# Shaping a nanobody against a peanut protein

The starting design is a nanobody that rests its CDR loops against a largely helical surface of the No apical meristem-associated C-terminal domain-containing protein from Arachis hypogaea.

Target sequence: MSEDFSERKSSVVKKLSLMEDIKNVREKELMDREKEREMDMQILNADTSTMSEKRRALHEIACEKIIAKWFT

Starting nanobody: EVQLVESGGGVVQPGGSLRLSCAASGSIDRIFAMAWYRQAPGKQRELVALITSLGSINSADSVKGRFTISRVNAKDTVYLQMNSLRPEDTALYYCYMLLKSNGEVGDYWGQGTLVTVSS

Predicted starting complex, target first:
């Protein structure tokens, strides 16, 4: 193989590797957002009827923080 | 089921005022947030103003100082007072609430009320 042909193949391999890395980062970012939203939803859905007054107050503050984050 | 009903839209001249109302009905355990969104023709829906159950307010920069969101604690009702209206405020205005109904949190939307600002 000529040096020019080998150099072109190396450049293509680098470009394809970078594109795959970008794809993997984007997929992980999407998955992390989905996990965070699921955890947030579990907090919002929690049954407060058996909580103490102090625990319900802390839960309300946690819900407020979630709402502030979701609607920035 | 939960329904949101908007009212107060209409046609007004530039510089005028309107007050939008939105009432929720149905089985509501808890409201976390109430908001107004708007969508002008050919544009994406955008947040106008939001108020949380604890009273924290977030408003779009384009409406700050002109629009005021408020709620009545004893009622499942949110208001938008719109002052100094401009032609660019012309849009379909949607009521939105994040609330818990029958043990489940969900997003609820009204059908919209039209605001037209023209001379």
């Amino acid at each position: 193989m000529s040096e020019d042909f080998s150099e072109r193949k190396s450049s293509v391999v680098k470009k394809l590797s970078l594109m795959e890395d970008i794809k993997n980062v984007r997929e992980k970012e999407l998955m992390d957002r989905e996990k965070e939203r699921e955890m947030d939803m579990q907090i919002l859905n929690a049954d407060t009827s058996t909580m103490s007054e102090k625990r319900r107050a802390l839960h309300e503050i946690a819900c407020e923080k979630i709402i502030a984050k979701w609607f920035t | 089921e939960v329904q949101l009903v908007e009212s107060g839209g209409g046609v007004v001249q530039p510089g005028g005022s309107l007050r939008l109302s939105c009432a929720a009905s149905g089985s509501i355990d808890r409201i976390f947030a109430m908001a107004w969104y708007r969508q002008a023709p050919g544009k994406q829906r955008e947040l106008v103003a939001l108020i949380t159950s604890l009273g924290s307010i977030n408003s779009a920069d384009s409406v700050k100082g002109r629009f005021t969101i408020s709620r009545v604690n004893a009622k499942d009702t949110v208001y938008l007072q719109m002052n100094s209206l401009r032609p660019e405020d012309t849009a379909l205005y949607y009521c939105y609430m994040l609330l818990k109904s029958n043990g489940e949190v969900g997003d609820y939307w009204g059908q919209g009320t039209l605001v037209t600002v023209s001379s």

Residues are numbered sequentially along each chain, without an antibody numbering scheme. The binder's CDR1 lies against target L44, C63 and I67. CDR2 meets target E60, E64, I67 and F71, while CDR3 spans target M41 to A46, W70 and F71.

All structures and outcomes here are computed, not measured. Mutations are in the binder, and each variant is compared with its parent, the best design so far.

## The CDR2 and CDR3 edges

Problem: Binder N58 hydrogen-bonds to the backbone of target F71. What does N58D do?

Solution: The variant ranks worse, and the calculation cannot place it reliably. Aspartate lacks asparagine's hydrogen-bond donor and brings negative charge near the target's C-terminus, either of which may be the cause.

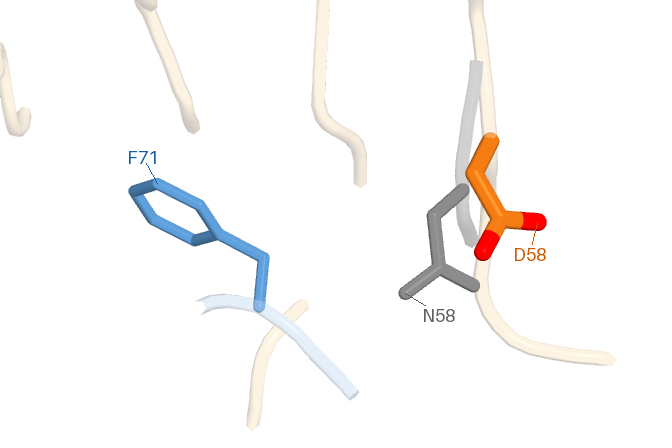
N58D near target F71, with the old side chain gray, the new one orange and target residues blue, as in all close-ups. Throughout, dashed lines are the polar contacts of just the one model drawn; the text goes by what most predictions agree on, which may be fewer bonds.

Problem: Binder V105 sits against target M41, L44 and N45, and its backbone hydrogen-bonds to N45. How does V105T fare?

Solution: The modelled interface improves, and this variant becomes the parent. Threonine keeps the backbone bond and the packing against target M41 and L44, and adds a side-chain hydrogen bond to N45. It probably suits this partly polar site by offering a hydroxyl in valine's shape.

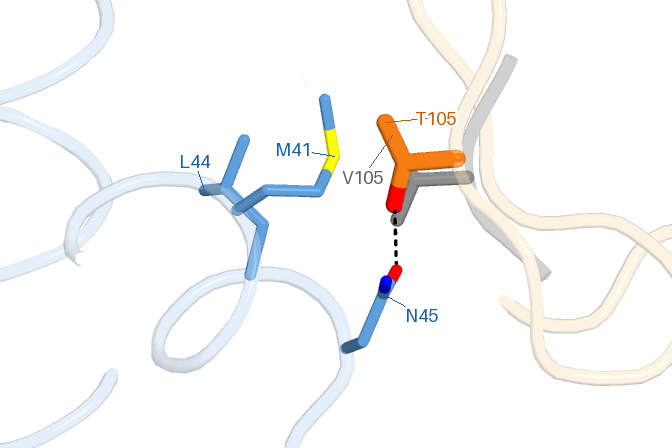
V105T with target M41, L44 and N45.

Problem: Binder L54 lies against target E60 and E64. What follows from L54Y?

Solution: The calculation favors it, and Y54 is carried forward. Tyrosine hydrogen-bonds to target E60 and packs against C63, E64 and I67. Binder R30 gains a salt bridge to target E60 and binder A33 reaches target F71, while binder T52 and S56 lose hydrogen bonds to target E64. The gain may come from the ring's reach, this rearrangement, or both.

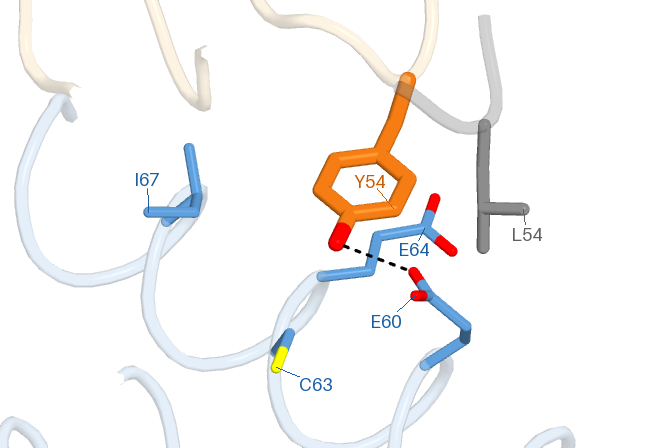
L54Y with target E60, C63, E64 and I67.

## The hydrophobic centre

Problem: Binder F32 nestles against target L44, C63 and I67. What is the effect of F32Y?

Solution: It is predicted to be harmless but no better, so the parent stays. Tyrosine packs against target L44 and I67 and hydrogen-bonds to the L44 backbone. Binder K100 loses its bond to the target N45 backbone, so the changes may cancel.

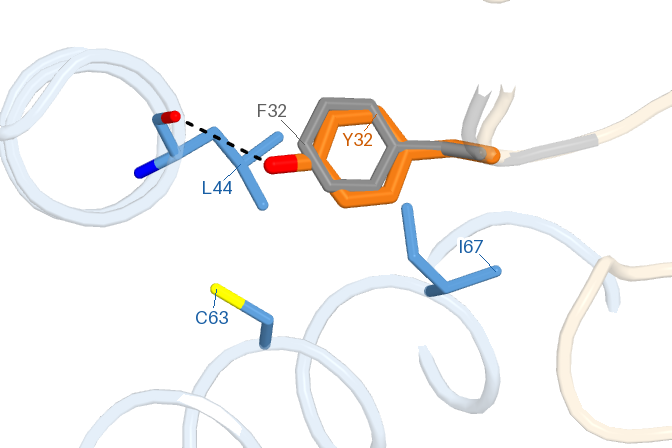
F32Y with target L44, C63 and I67.

Problem: Binder L98 contacts the rings of target W70 and F71. What happens with L98D?

Solution: The variant ranks far worse, with no dependable binding geometry. Aspartate probably gives up nonpolar packing and buries a charge that has no partner.

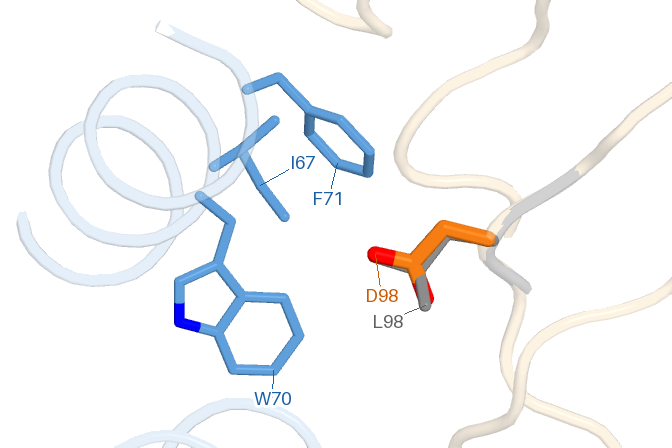
L98D laid onto the parent's pose, with target I67, W70 and F71.

Problem: Binder Y96 leans on target F71. How does Y96V compare?

Solution: The ranking is about the same, and Y96 stays. Valine still touches target F71, but the nanobody shifts. Binder A35 and Y37 gain contacts with target F71, binder R30 trades target E60 for the L44 backbone, and binder F32 leaves target C63 and I67. The new contacts seem to offset the lost ones.

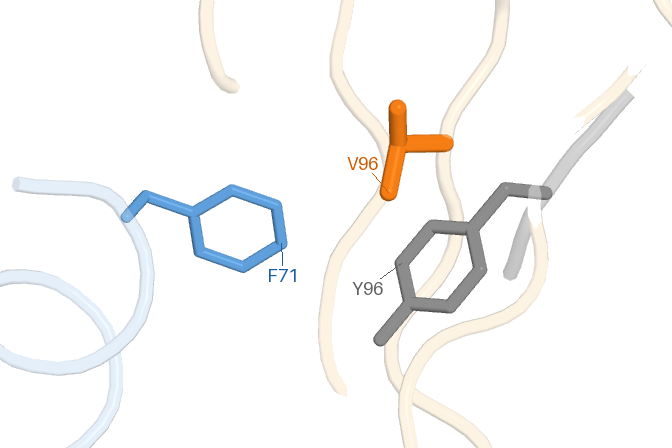
Y96V with target F71.

Problem: With binder F32 still against target L44, C63 and I67, what does F32L do?

Solution: The calculation disfavors it. Leucine keeps target L44 and I67 but misses C63. Tyrosine also misses C63 without penalty, so the likelier cause is the loss of a broad aromatic ring.

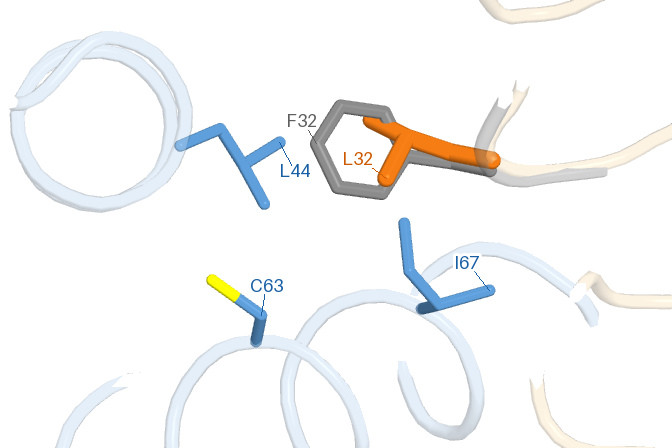
F32L with target L44, C63 and I67.

Problem: Binder F32 contacts target L44, C63 and I67, binder T52 rests on target I67, and binder S56 has no lasting contact. What comes of F32Y+T52S+S56W?

Solution: The modelled interface holds level, and the parent stays. Binder Y32 again bonds to the target L44 backbone, binder S52 only grazes target I67, and binder W56 spreads over target I67, A68, F71 and T72. Gains and losses may balance, though this variant cannot separate them.

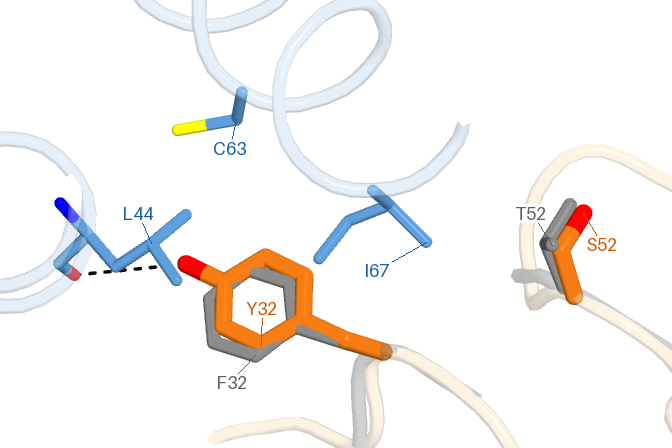
F32Y and T52S with target L44, C63 and I67.

## The rim and the neighbouring core

Problem: Binder S53 makes no consistent contact, binder N58 now only brushes target F71, and binder E104 hardly reaches target N45. How does S53R+N58K+E104I fare?

Solution: The combination is predicted to be helpful and becomes the parent. Binder R53 forms a salt bridge with target E60, while binder K58 and I104 stay marginal. The bridge is a plausible contributor, as is a more positive binder facing an acidic patch, but no mutation can be credited alone.

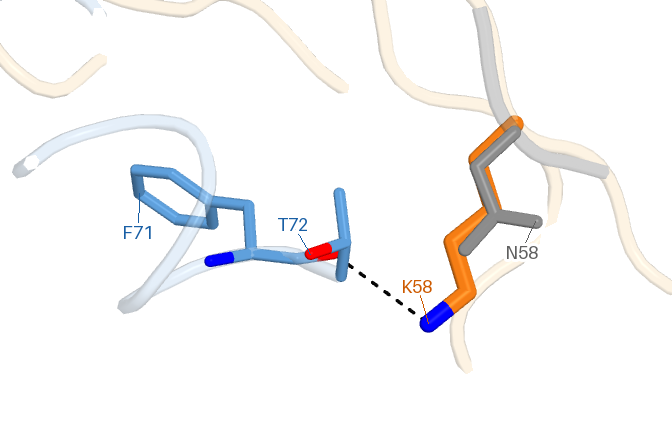
N58K with target F71 and T72.

Problem: Binder F32 meets target L44, C63 and I67, binder L98 meets target W70 and F71, and binder T105 meets target M41, L44 and N45. What does F32H+L98G+T105V do?

Solution: The modelled interface deteriorates sharply, and no reliable placement emerges. Histidine is more polar than phenylalanine, glycine has no side chain to pack, and valine undoes an earlier gain. Weakened hydrophobic packing is a likely cause, but the blame cannot be divided.

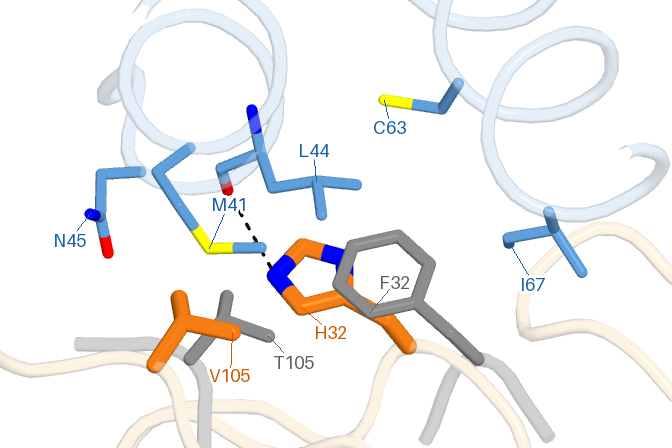
T105V and F32H with target M41, L44, N45, C63 and I67.

Problem: Binder Y96 rests on target F71. What is the result of Y96F?

Solution: The calculation shows no clear preference, and Y96 stays. Phenylalanine keeps the contact with target F71, suggesting that the hydroxyl adds little.

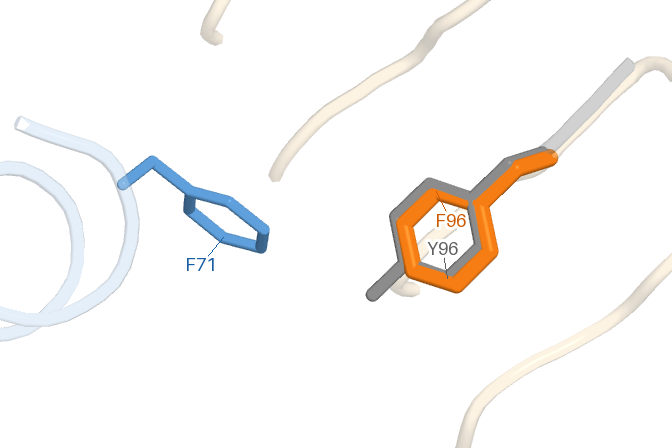
Y96F with target F71.

Problem: Binder T105 fits against target M41 and L44 and hydrogen-bonds to N45. How does T105H compare?

Solution: It is predicted to be very harmful, leaving the binder's position uncertain. A ring may be too bulky for a site that accepts valine and threonine.

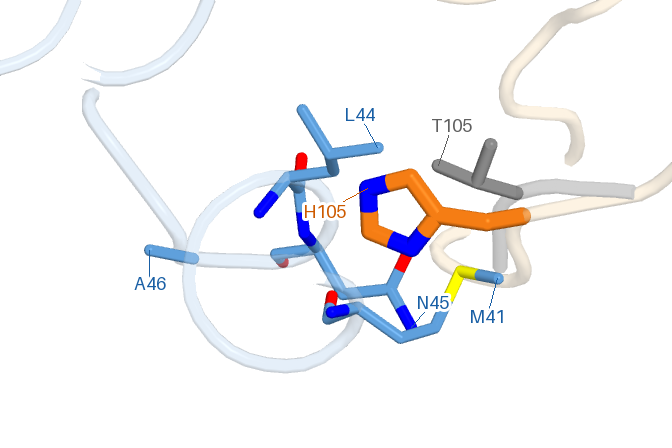
T105H laid onto the parent's pose, with target M41, L44, N45 and A46.

## Contacts along the target helices

Problem: Binder F32 retains target L44, C63 and I67. What does F32Y do in the current parent?

Solution: The ranking again barely moves, and F32 stays. Tyrosine keeps these contacts and bonds to the target L44 backbone. That bond may only repay the cost of taking the hydroxyl out of water.

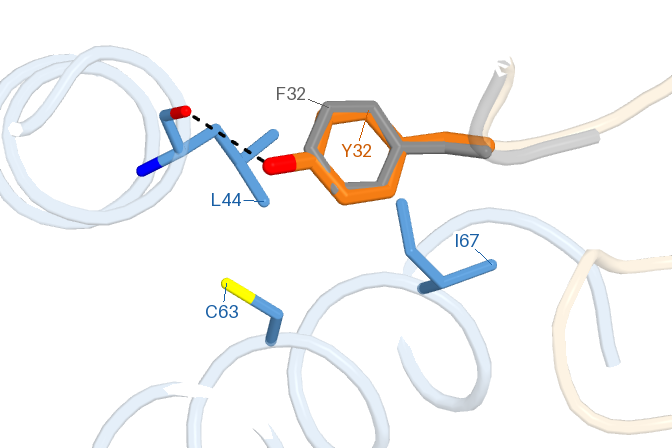
F32Y with target L44, C63 and I67.

Problem: Binder S56 has no persistent partner on the target. What does S56W do alone?

Solution: The calculation is indifferent, so S56 is kept. Tryptophan reaches target F71 and T72, but packing at this chain end seems to add little.

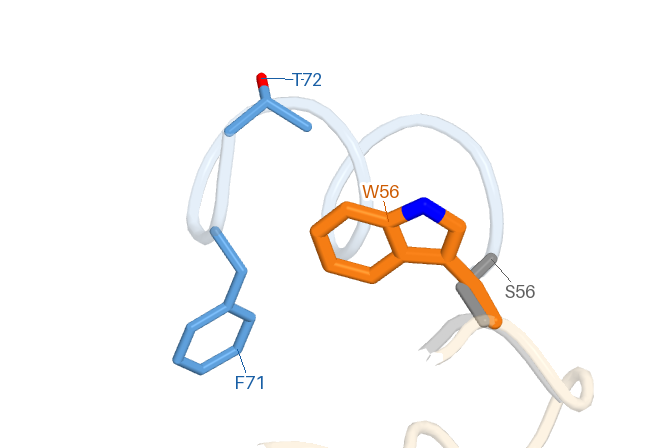
S56W with target F71 and T72.

Problem: Binder Y54 hydrogen-bonds to target E60 and lies against E60, C63, E64 and I67. What follows from the reversion Y54L?

Solution: It ranks about the same, and Y54 stays. Leucine packs against target E60 and E64, and E64 gains hydrogen bonds from binder T52 and the backbones of binder R53 and L54. Binder A33 and L98 lose target F71, and binder K100 loses the target L44 backbone. Tyrosine's earlier advantage appears to depend on context, perhaps because binder R53 now also engages target E60.

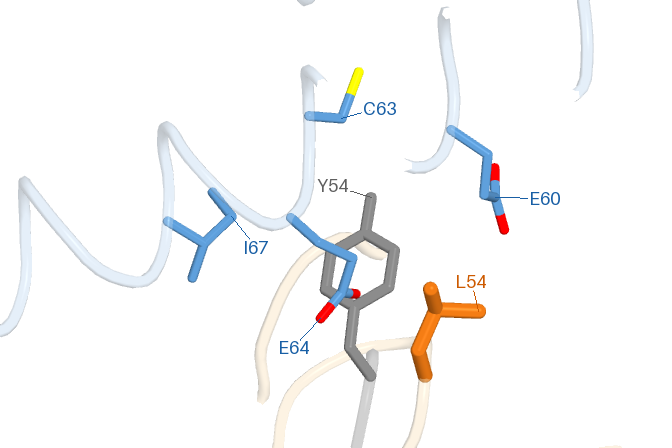
Y54L with target E60, C63, E64 and I67.

Problem: Binder T105 still touches target M41 and L44 and bonds to N45. What is the effect of T105R?

Solution: The calculation strongly disfavors it and finds no trustworthy arrangement. As with histidine, the side chain is probably too large, and its charge may clash with the nonpolar neighbours.

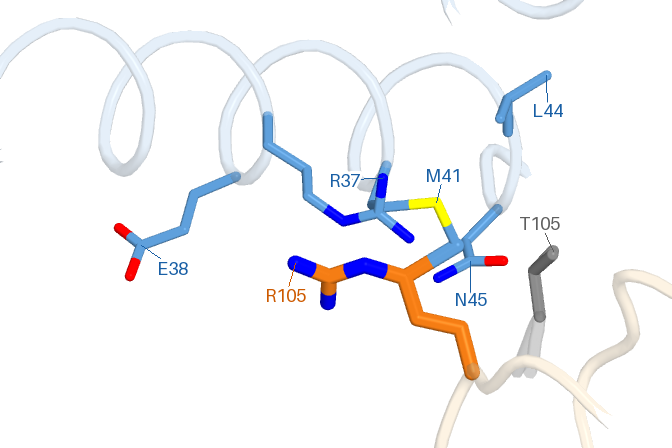
T105R laid onto the parent's pose, with target R37, E38, M41, L44 and N45.

## What this target wants

The best design carries S53R+L54Y+N58K+E104I+V105T. It ranks far better than the start, and its interface is predicted with moderate confidence.

Final nanobody: EVQLVESGGGVVQPGGSLRLSCAASGSIDRIFAMAWYRQAPGKQRELVALITRYGSIKSADSVKGRFTISRVNAKDTVYLQMNSLRPEDTALYYCYMLLKSNGITGDYWGQGTLVTVSS

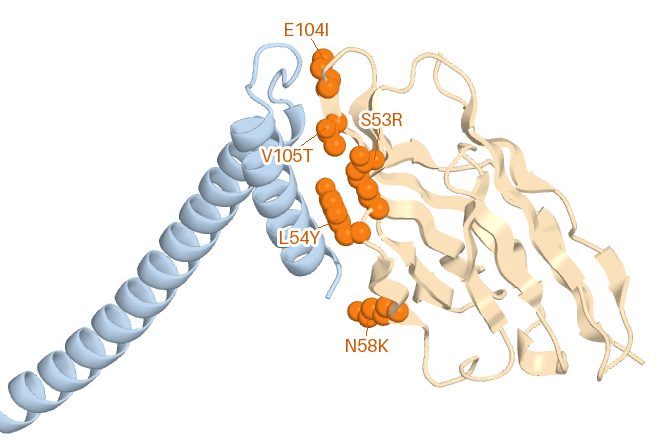
The final complex, with the target pale blue, the binder pale orange and side chains that differ from the start as orange spheres.

The predictions favor a hydrophobic centre with polar edges. Binder position 32 prefers phenylalanine or tyrosine against target L44 and I67, and L98 supplies nonpolar packing against target W70 and F71. Binder position 105 does best with a small, branched threonine that bonds to target N45, while binder K100 holds the nearby target backbone.

Target E60 is met by binder R30, R53 and Y54, although leucine at 54 does about as well in the final background. Binder position 96 accepts tyrosine, phenylalanine or valine, and tryptophan at 56 brings no clear gain. The predictions argue against aspartate at binder position 58 or 98, leucine at 32, and bulky histidine or arginine at 105.